# Designing a minibinder for the negative regulator of sigma-B

The target is the bacterial negative regulator of sigma-B.

Target sequence: MRIPILKLYNYLLVSIQVDLDDQSAIDFQEDLLSNIHKSGATGVVIDLTSVEIIDSFIAKVLGEVVSMSDLMGGAKVVLTGIQLQSRLL

Starting minibinder: SREKIFKMLQKLTLEELRDLLSLFDEAAKQGKSAEEILEYIEKNASSEKAKEAVREQQKYYEENGKEKNQIQTFRLMLNAAIFEKQ

The predicted pose of the binder on its target:
Amino acid sequence: MRIPILKLYNYLLVSIQVDLDDQSAIDFQEDLLSNIHKSGATGVVIDLTSVEIIDSFIAKVLGEVVSMSDLMGGAKVVLTGIQLQSRLL
Amino acid sequence: SREKIFKMLQKLTLEELRDLLSLFDEAAKQGKSAEEILEYIEKNASSEKAKEAVREQQKYYEENGKEKNQIQTFRLMLNAAIFEKQ
């Protein structure tokens, strides 16, 4: 399943509506980083409100988006809606 | 259009934007439908400019097939506008 990435001016906007498995997280990371590169976006908003479980691997994959985006030209990445219980893995 | 809605949100204050987001999340937690969330936010928004932005989203929702992802896109645009002002 592909997670939709909306381009709006200089932003990429993403709402993740399902829990991610390891492969889906890797696929999303690749897709998002490709979109950042191609679009020249300066801001990325990732809303995780609907995600119930973020294990340590998923957290690492999402964190790599932040660090890789910074290396690619400094697009600021915001993760929002992270619930306390989804972080306890 | 989404661009028009986002431009309207960009004209709101940080306080107005945070109020809209809070109202959105209140309505969503109550299990309201997309239409009901937008109605709730429009009714309770703190300023006429904020209400106008919500009405533009209501119009977009009606004209574009009432797809549920439109409401999540509105929430994302609120977050982006908030992020710009910080």
């Amino acid at each position: 399943m592909r997670i939709p990435i909306l381009k709006l001016y200089n932003y990429l906007l993403v709402s993740i509506q399902v829990d991610l498995d390891d492969q889906s997280a890797i696929d999303f990371q690749e897709d998002l980083l490709s979109n950042i590169h191609k679009s020249g976006a300066t801001g990325v908003v990732i809303d995780l409100t609907s995600v119930e479980i973020i294990d340590s691997f998923i957290a690492k994959v999402l964190g790599e988006v932040v660090s890789m985006s910074d290396l690619m030209g400094g697009a600021k990445v915001v993760l929002t809606g992270i619930q306390l219980q989804s972080r306890l893995l | 259009s989404r661009e028009k809605i986002f431009k309207m949100l960009q004209k709101l204050t940080l306080e107005e934007l945070r109020d809209l987001l809070s109202l959105f999340d209140e309505a969503a937690k109550q299990g309201k439908s997309a239409e009901e969330i937008l109605e709730y936010i429009e009714k309770n928004a703190s300023s006429e400019k904020a209400k106008e932005a919500v009405r533009e989203q209501q119009k977009y929702y009606e004209e574009n097939g009432k797809e549920k992802n439109q409401i999540q896109t509105f929430r994302l645009m609120l977050n982006a506008a908030i992020f710009e002002k910080q």

All structures and binding outcomes here are computational predictions, not measurements.

## Helix 5 and the target's strands

What does L76A/A80Y/F83K do to the starting binder?

Result: The variant ranks far lower than the reference, meaning the best design so far, and has no reliable pose. In the reference, the binder's Leu76 rests on target Leu13, Val14 and Ser15, its Ala80 on Tyr11, and its Phe83 on target Lys76 and Val78. Shrinking one side chain, enlarging another and charging a third could each disturb this largely nonpolar packing.

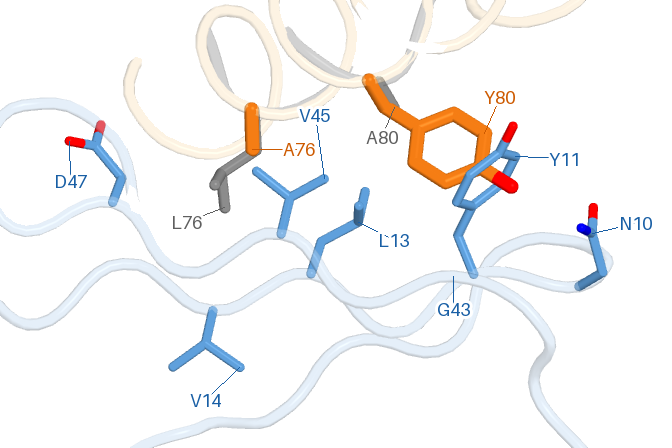
L76A and A80Y, overlaid on the reference pose near target Tyr11, Leu13 and Val45, with old side chains gray, new ones orange and target residues blue. These views use one predicted model apiece and draw its polar contacts as dashes; the discussion ignores those that don't recur across predictions.

How does the single mutation L76Q fare?

Result: It ranks far lower, and its placement on the target is uncertain. Glutamine's polar amide is probably a poor substitute for leucine's greasy tip beside target Leu13 and Val14.

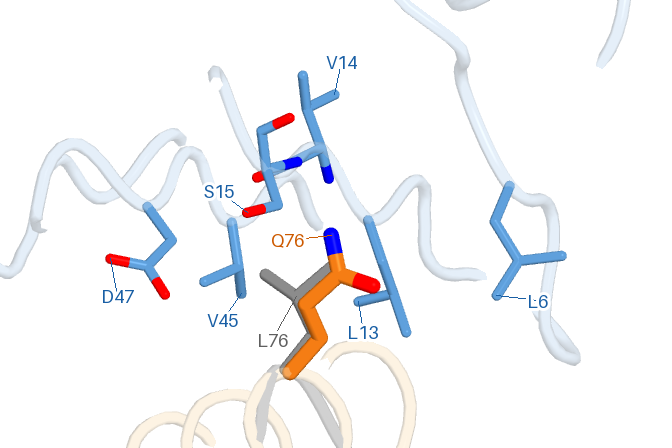
L76Q beside target Leu13, Val14 and Ser15.

What about L76K?

Result: This variant also ranks far lower, with no dependable pose. Lysine brings a long, charged side chain to the same patch, where it may struggle both to fit and to stay hydrated.

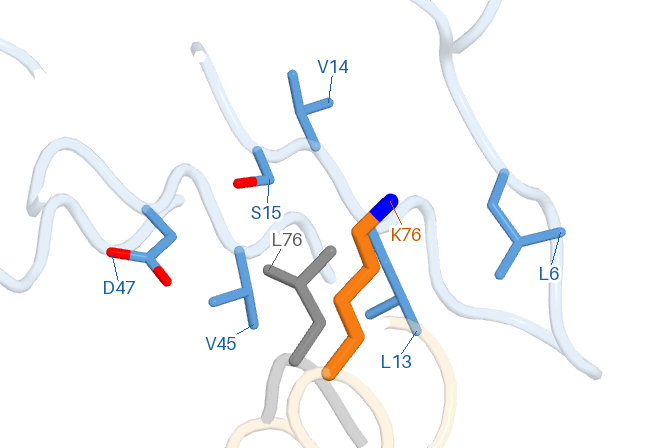
L76K with target Leu13, Val14, Ser15 and Asp47.

## Contacts along helices 1 and 5

What happens with E3L, in the binder's first helix?

Result: The design ranks far lower, and no clear binding arrangement emerges. Glu3 lies against target Leu8 and Tyr9, neighbors that might seem to welcome a leucine. Those contacts alone do not explain the drop.

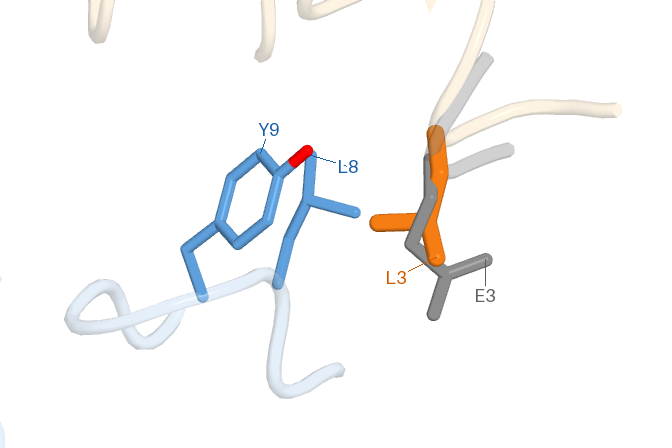
E3L next to target Leu8 and Tyr9.

How does the charge reversal R75E compare?

Result: It ranks lower. The binder's Arg75 forms a salt bridge with target Asp47, whereas Glu75 puts a negative charge close to that same aspartate. Trading attraction for repulsion is the likely cost.

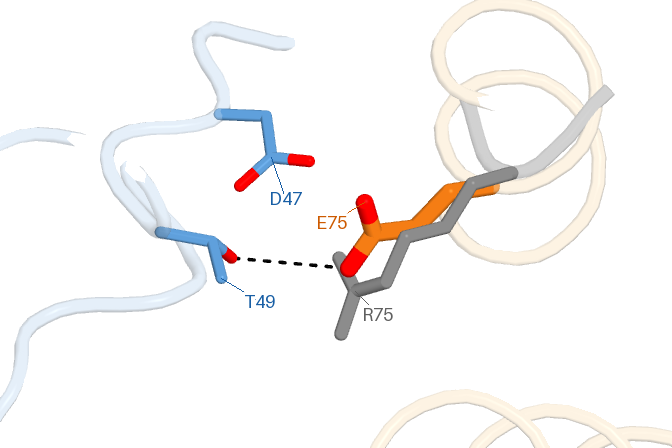
R75E near target Asp47 and Thr49.

What does F83M do, near the end of helix 5?

Result: The variant ranks far higher and becomes the reference. Met83 keeps phenylalanine's contacts with target Lys76 and Val78 and also reaches Tyr11 and Gly43. A flexible nonpolar chain may follow this surface better than a rigid ring.

Other contacts shift too. The binder's Arg75 gains a hydrogen bond to target Thr80, and its Asn79 settles against target Val45 and Thr80, while its Lys7 loses touch with Tyr9. This suggests that helix 5 as a whole seats more closely.

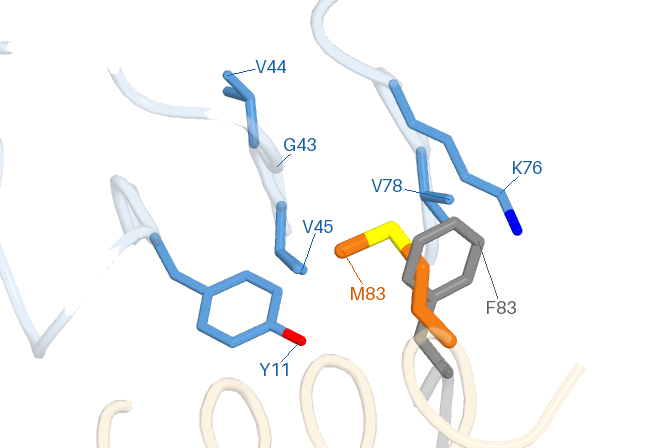
F83M among target Tyr11, Gly43, Lys76 and Val78.

With Met83 in place, how does A80V fare?

Result: It ranks far lower and yields no trustworthy pose. The binder's Ala80 sits against target Tyr11, possibly with no room for valine's extra methyl groups. Valine is also less comfortable in a helix.

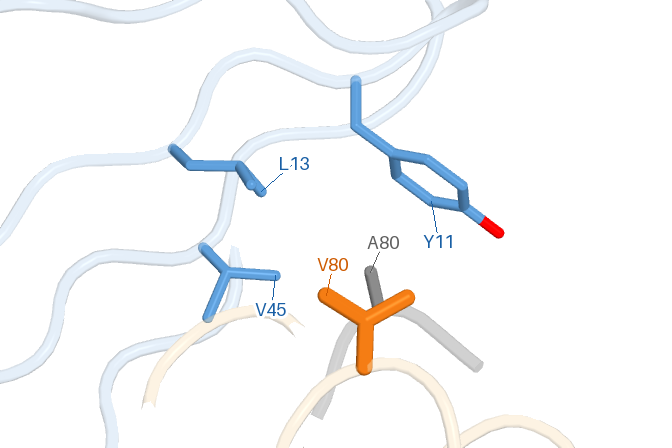
A80V facing target Tyr11, Leu13 and Val45.

What is the effect of E3M?

Result: The mutation ranks lower than the reference. Met3 still touches target Tyr9 but gives up the Leu8 contact that glutamate makes. That loss may contribute, as may the removal of the negative charge.

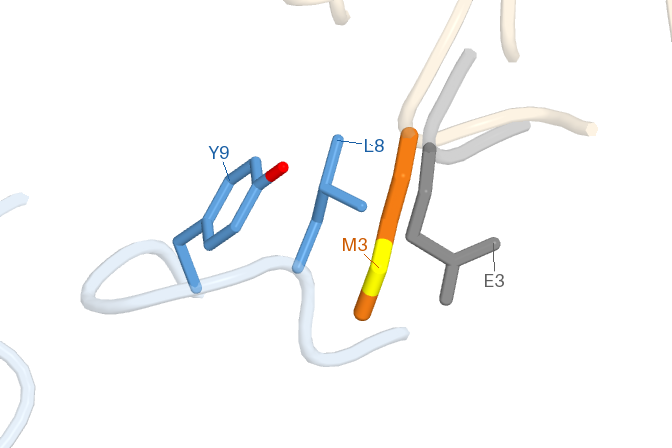
E3M alongside target Leu8 and Tyr9.

## Helix 5 from position 69 to 78

What happens when N69L/L76T/L78I are made together?

Result: The combination ranks higher, and all three mutations are carried forward. Binder Asn69 has no stable contact with the target, but Leu69 leans on Gln17. At binder position 76, leucine by now touches target Leu13, Val14, Ser15, Val45 and Asp47. The smaller threonine keeps Leu13, Val45 and Asp47. Binder position 78 makes no lasting contact as either leucine or isoleucine.

No mutation here can take the credit alone. Still, position 76 accepts some polarity in this setting, perhaps because threonine is compact and offers a methyl group, unlike glutamine or lysine.

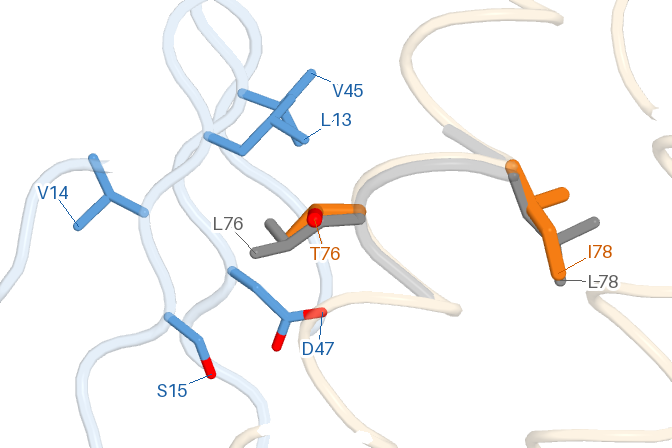
L76T and L78I, shown with target Leu13, Val45 and Asp47.

How does Q72K compare?

Result: It ranks higher, making this variant the new reference. The binder's Gln72 only grazes target Ser15, Gln17, Asp47, Thr49 and Ser50. Lys72 forms a hydrogen bond to Thr49, and the binder's Arg75 now rests against that threonine too. A well-placed donor appears to suit this polar loop better than loose contact.

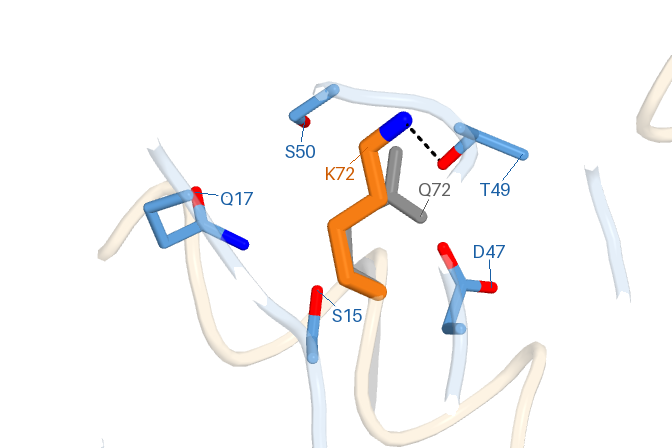
Q72K near target Asp47, Thr49 and Ser50.

## Side chains across both helices

What does the charge reversal E3R do?

Result: The variant ranks far lower and cannot be placed reliably. A long, positive side chain replaces the glutamate lying on target Leu8 and Tyr9. Glutamate has now outranked leucine, methionine and arginine, so its shape or charge seems to matter, although no charged partner on the target accounts for this.

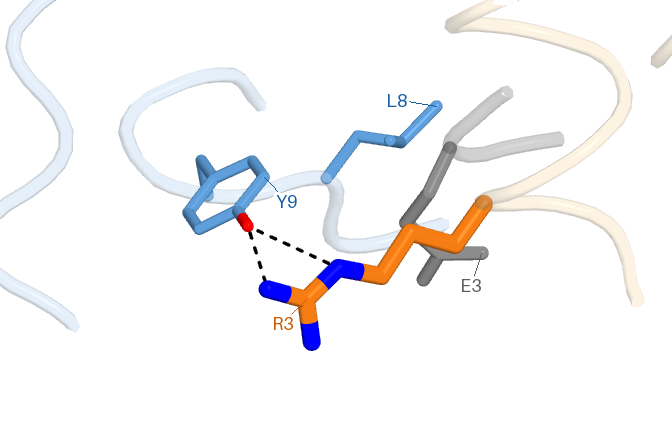
E3R by target Leu8 and Tyr9.

How does the charge-preserving K72R fare?

Result: It ranks far lower. Arg72 still touches target Thr49, but the hydrogen bond is gone. The binder's Arg75 also loses its contact with Thr49, and Met83 its contact with Tyr11. Positive charge alone is apparently not enough, and arginine's broad, flat tip may nudge the helix out of position.

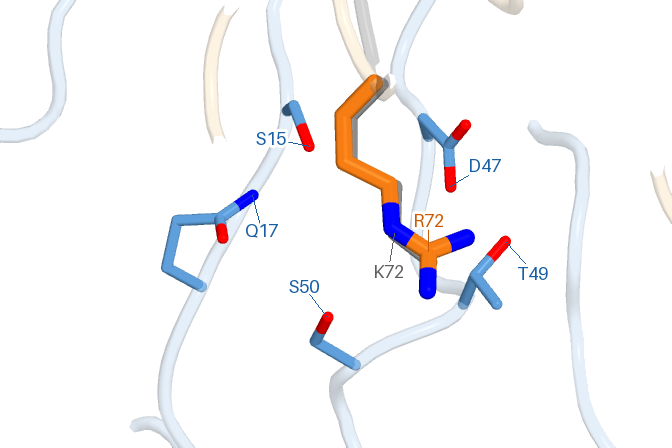
K72R with target Asp47, Thr49 and Ser50.

What happens with E84M?

Result: The design ranks far lower, with no convincing pose. The binder's Glu84 hydrogen-bonds to target Tyr11. Methionine is similar in length but lacks the carboxylate, so losing that bond is a plausible cause.

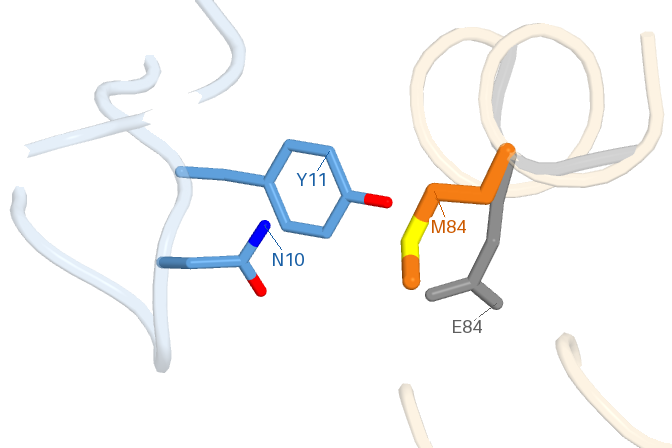
E84M, superimposed on the reference pose near target Asn10 and Tyr11.

What do E3D/M77W/M83L do together?

Result: This variant ranks far lower, and its binding geometry is unresolved. Aspartate shortens the side chain that reaches target Leu8 and Tyr9. Tryptophan adds bulk where the binder's Met77 meets Leu8, and leucine puts a branch where Met83 lies among target Tyr11, Gly43, Lys76 and Val78. Any of these could be responsible.

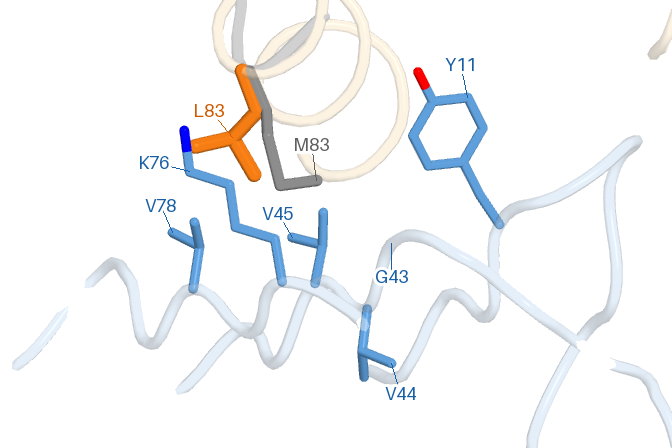
M83L, overlaid on the reference pose among target Tyr11, Gly43, Lys76 and Val78.

How does R2Y compare?

Result: It ranks about level with the reference, which keeps Arg2. Both arginine and tyrosine rest on target Leu6, suggesting that this contact needs some side-chain surface but no particular charge.

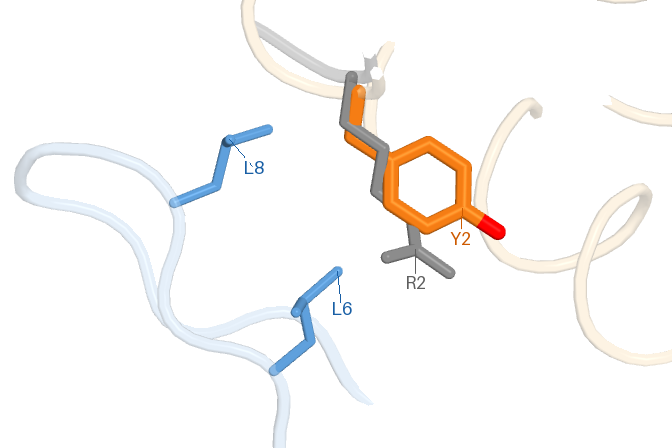
R2Y beside target Leu6 and Leu8.

What is the effect of M83E?

Result: The mutation ranks far lower and leaves the pose in doubt. Target Lys76 might look like a partner for glutamate, but Met83 also lies against target Tyr11, Gly43 and Val78. A carboxylate probably pays too much for shedding water in these mostly nonpolar surroundings.

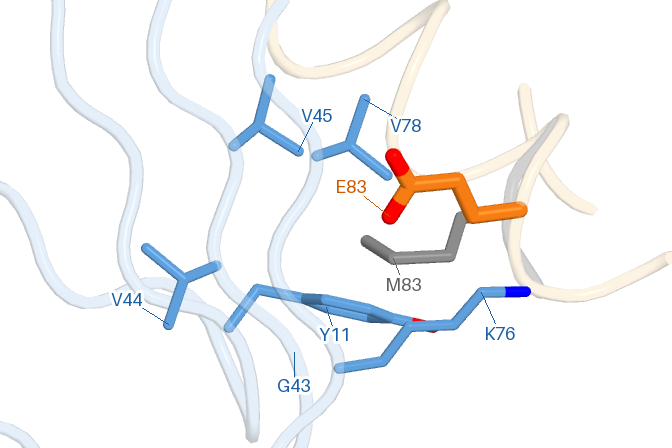
M83E, placed on the reference pose near target Tyr11, Lys76 and Val78.

What happens with E3M/F6W/N79F?

Result: The combination ranks far lower, without a well-defined pose. The binder's Phe6 nestles against target Leu8, Tyr9 and Tyr11, and its Asn79 against target Val45 and Thr80. Larger rings could crowd either site. E3M already ranked lower alone on an earlier reference, so the blame cannot be assigned to either ring.

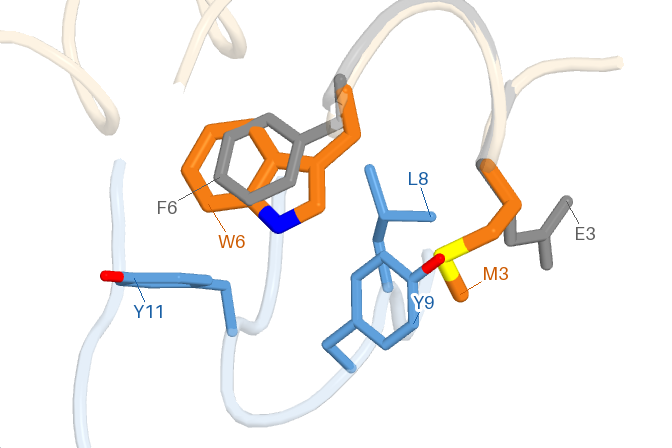
F6W and E3M, superimposed on the reference pose by target Leu8, Tyr9 and Tyr11.

## The whole interface

The best design carries N69L/Q72K/L76T/L78I/F83M. It ranks far higher than the start, and its interface is predicted with confidence.

Final minibinder: SREKIFKMLQKLTLEELRDLLSLFDEAAKQGKSAEEILEYIEKNASSEKAKEAVREQQKYYEENGKEKLQIKTFRTMINAAIMEKQ

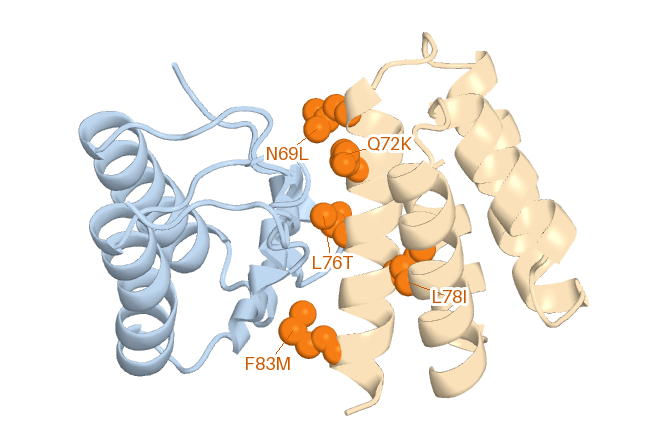
The final complex, with the target pale blue, the binder pale orange and side chains that differ from the start as orange spheres.

The predictions favor a binder whose helix 5 fits closely over the target's strands with modestly sized side chains. Binder position 83 does best with flexible, nonpolar methionine, and position 80 with a small alanine against target Tyr11. At position 76, leucine or threonine fits over target Leu13, though threonine appears only together with Leu69 and Ile78. The binder's Met77 and Asn79 complete this surface, but neither was varied alone.

Around that packing, the predictions favor specific polar pairs: binder Lys72 with target Thr49, binder Arg75 with target Asp47 and Thr80, and binder Glu84 with target Tyr11. On helix 1, position 3 prefers glutamate and Phe6 covers target Leu8, Tyr9 and Tyr11, while position 2 accepts arginine or tyrosine.

The predictions argue against long polar side chains at binder position 76, added bulk at 80, and negative charge at 75 or 83. They also disfavor replacing Glu3 or Glu84, or treating arginine as interchangeable with Lys72.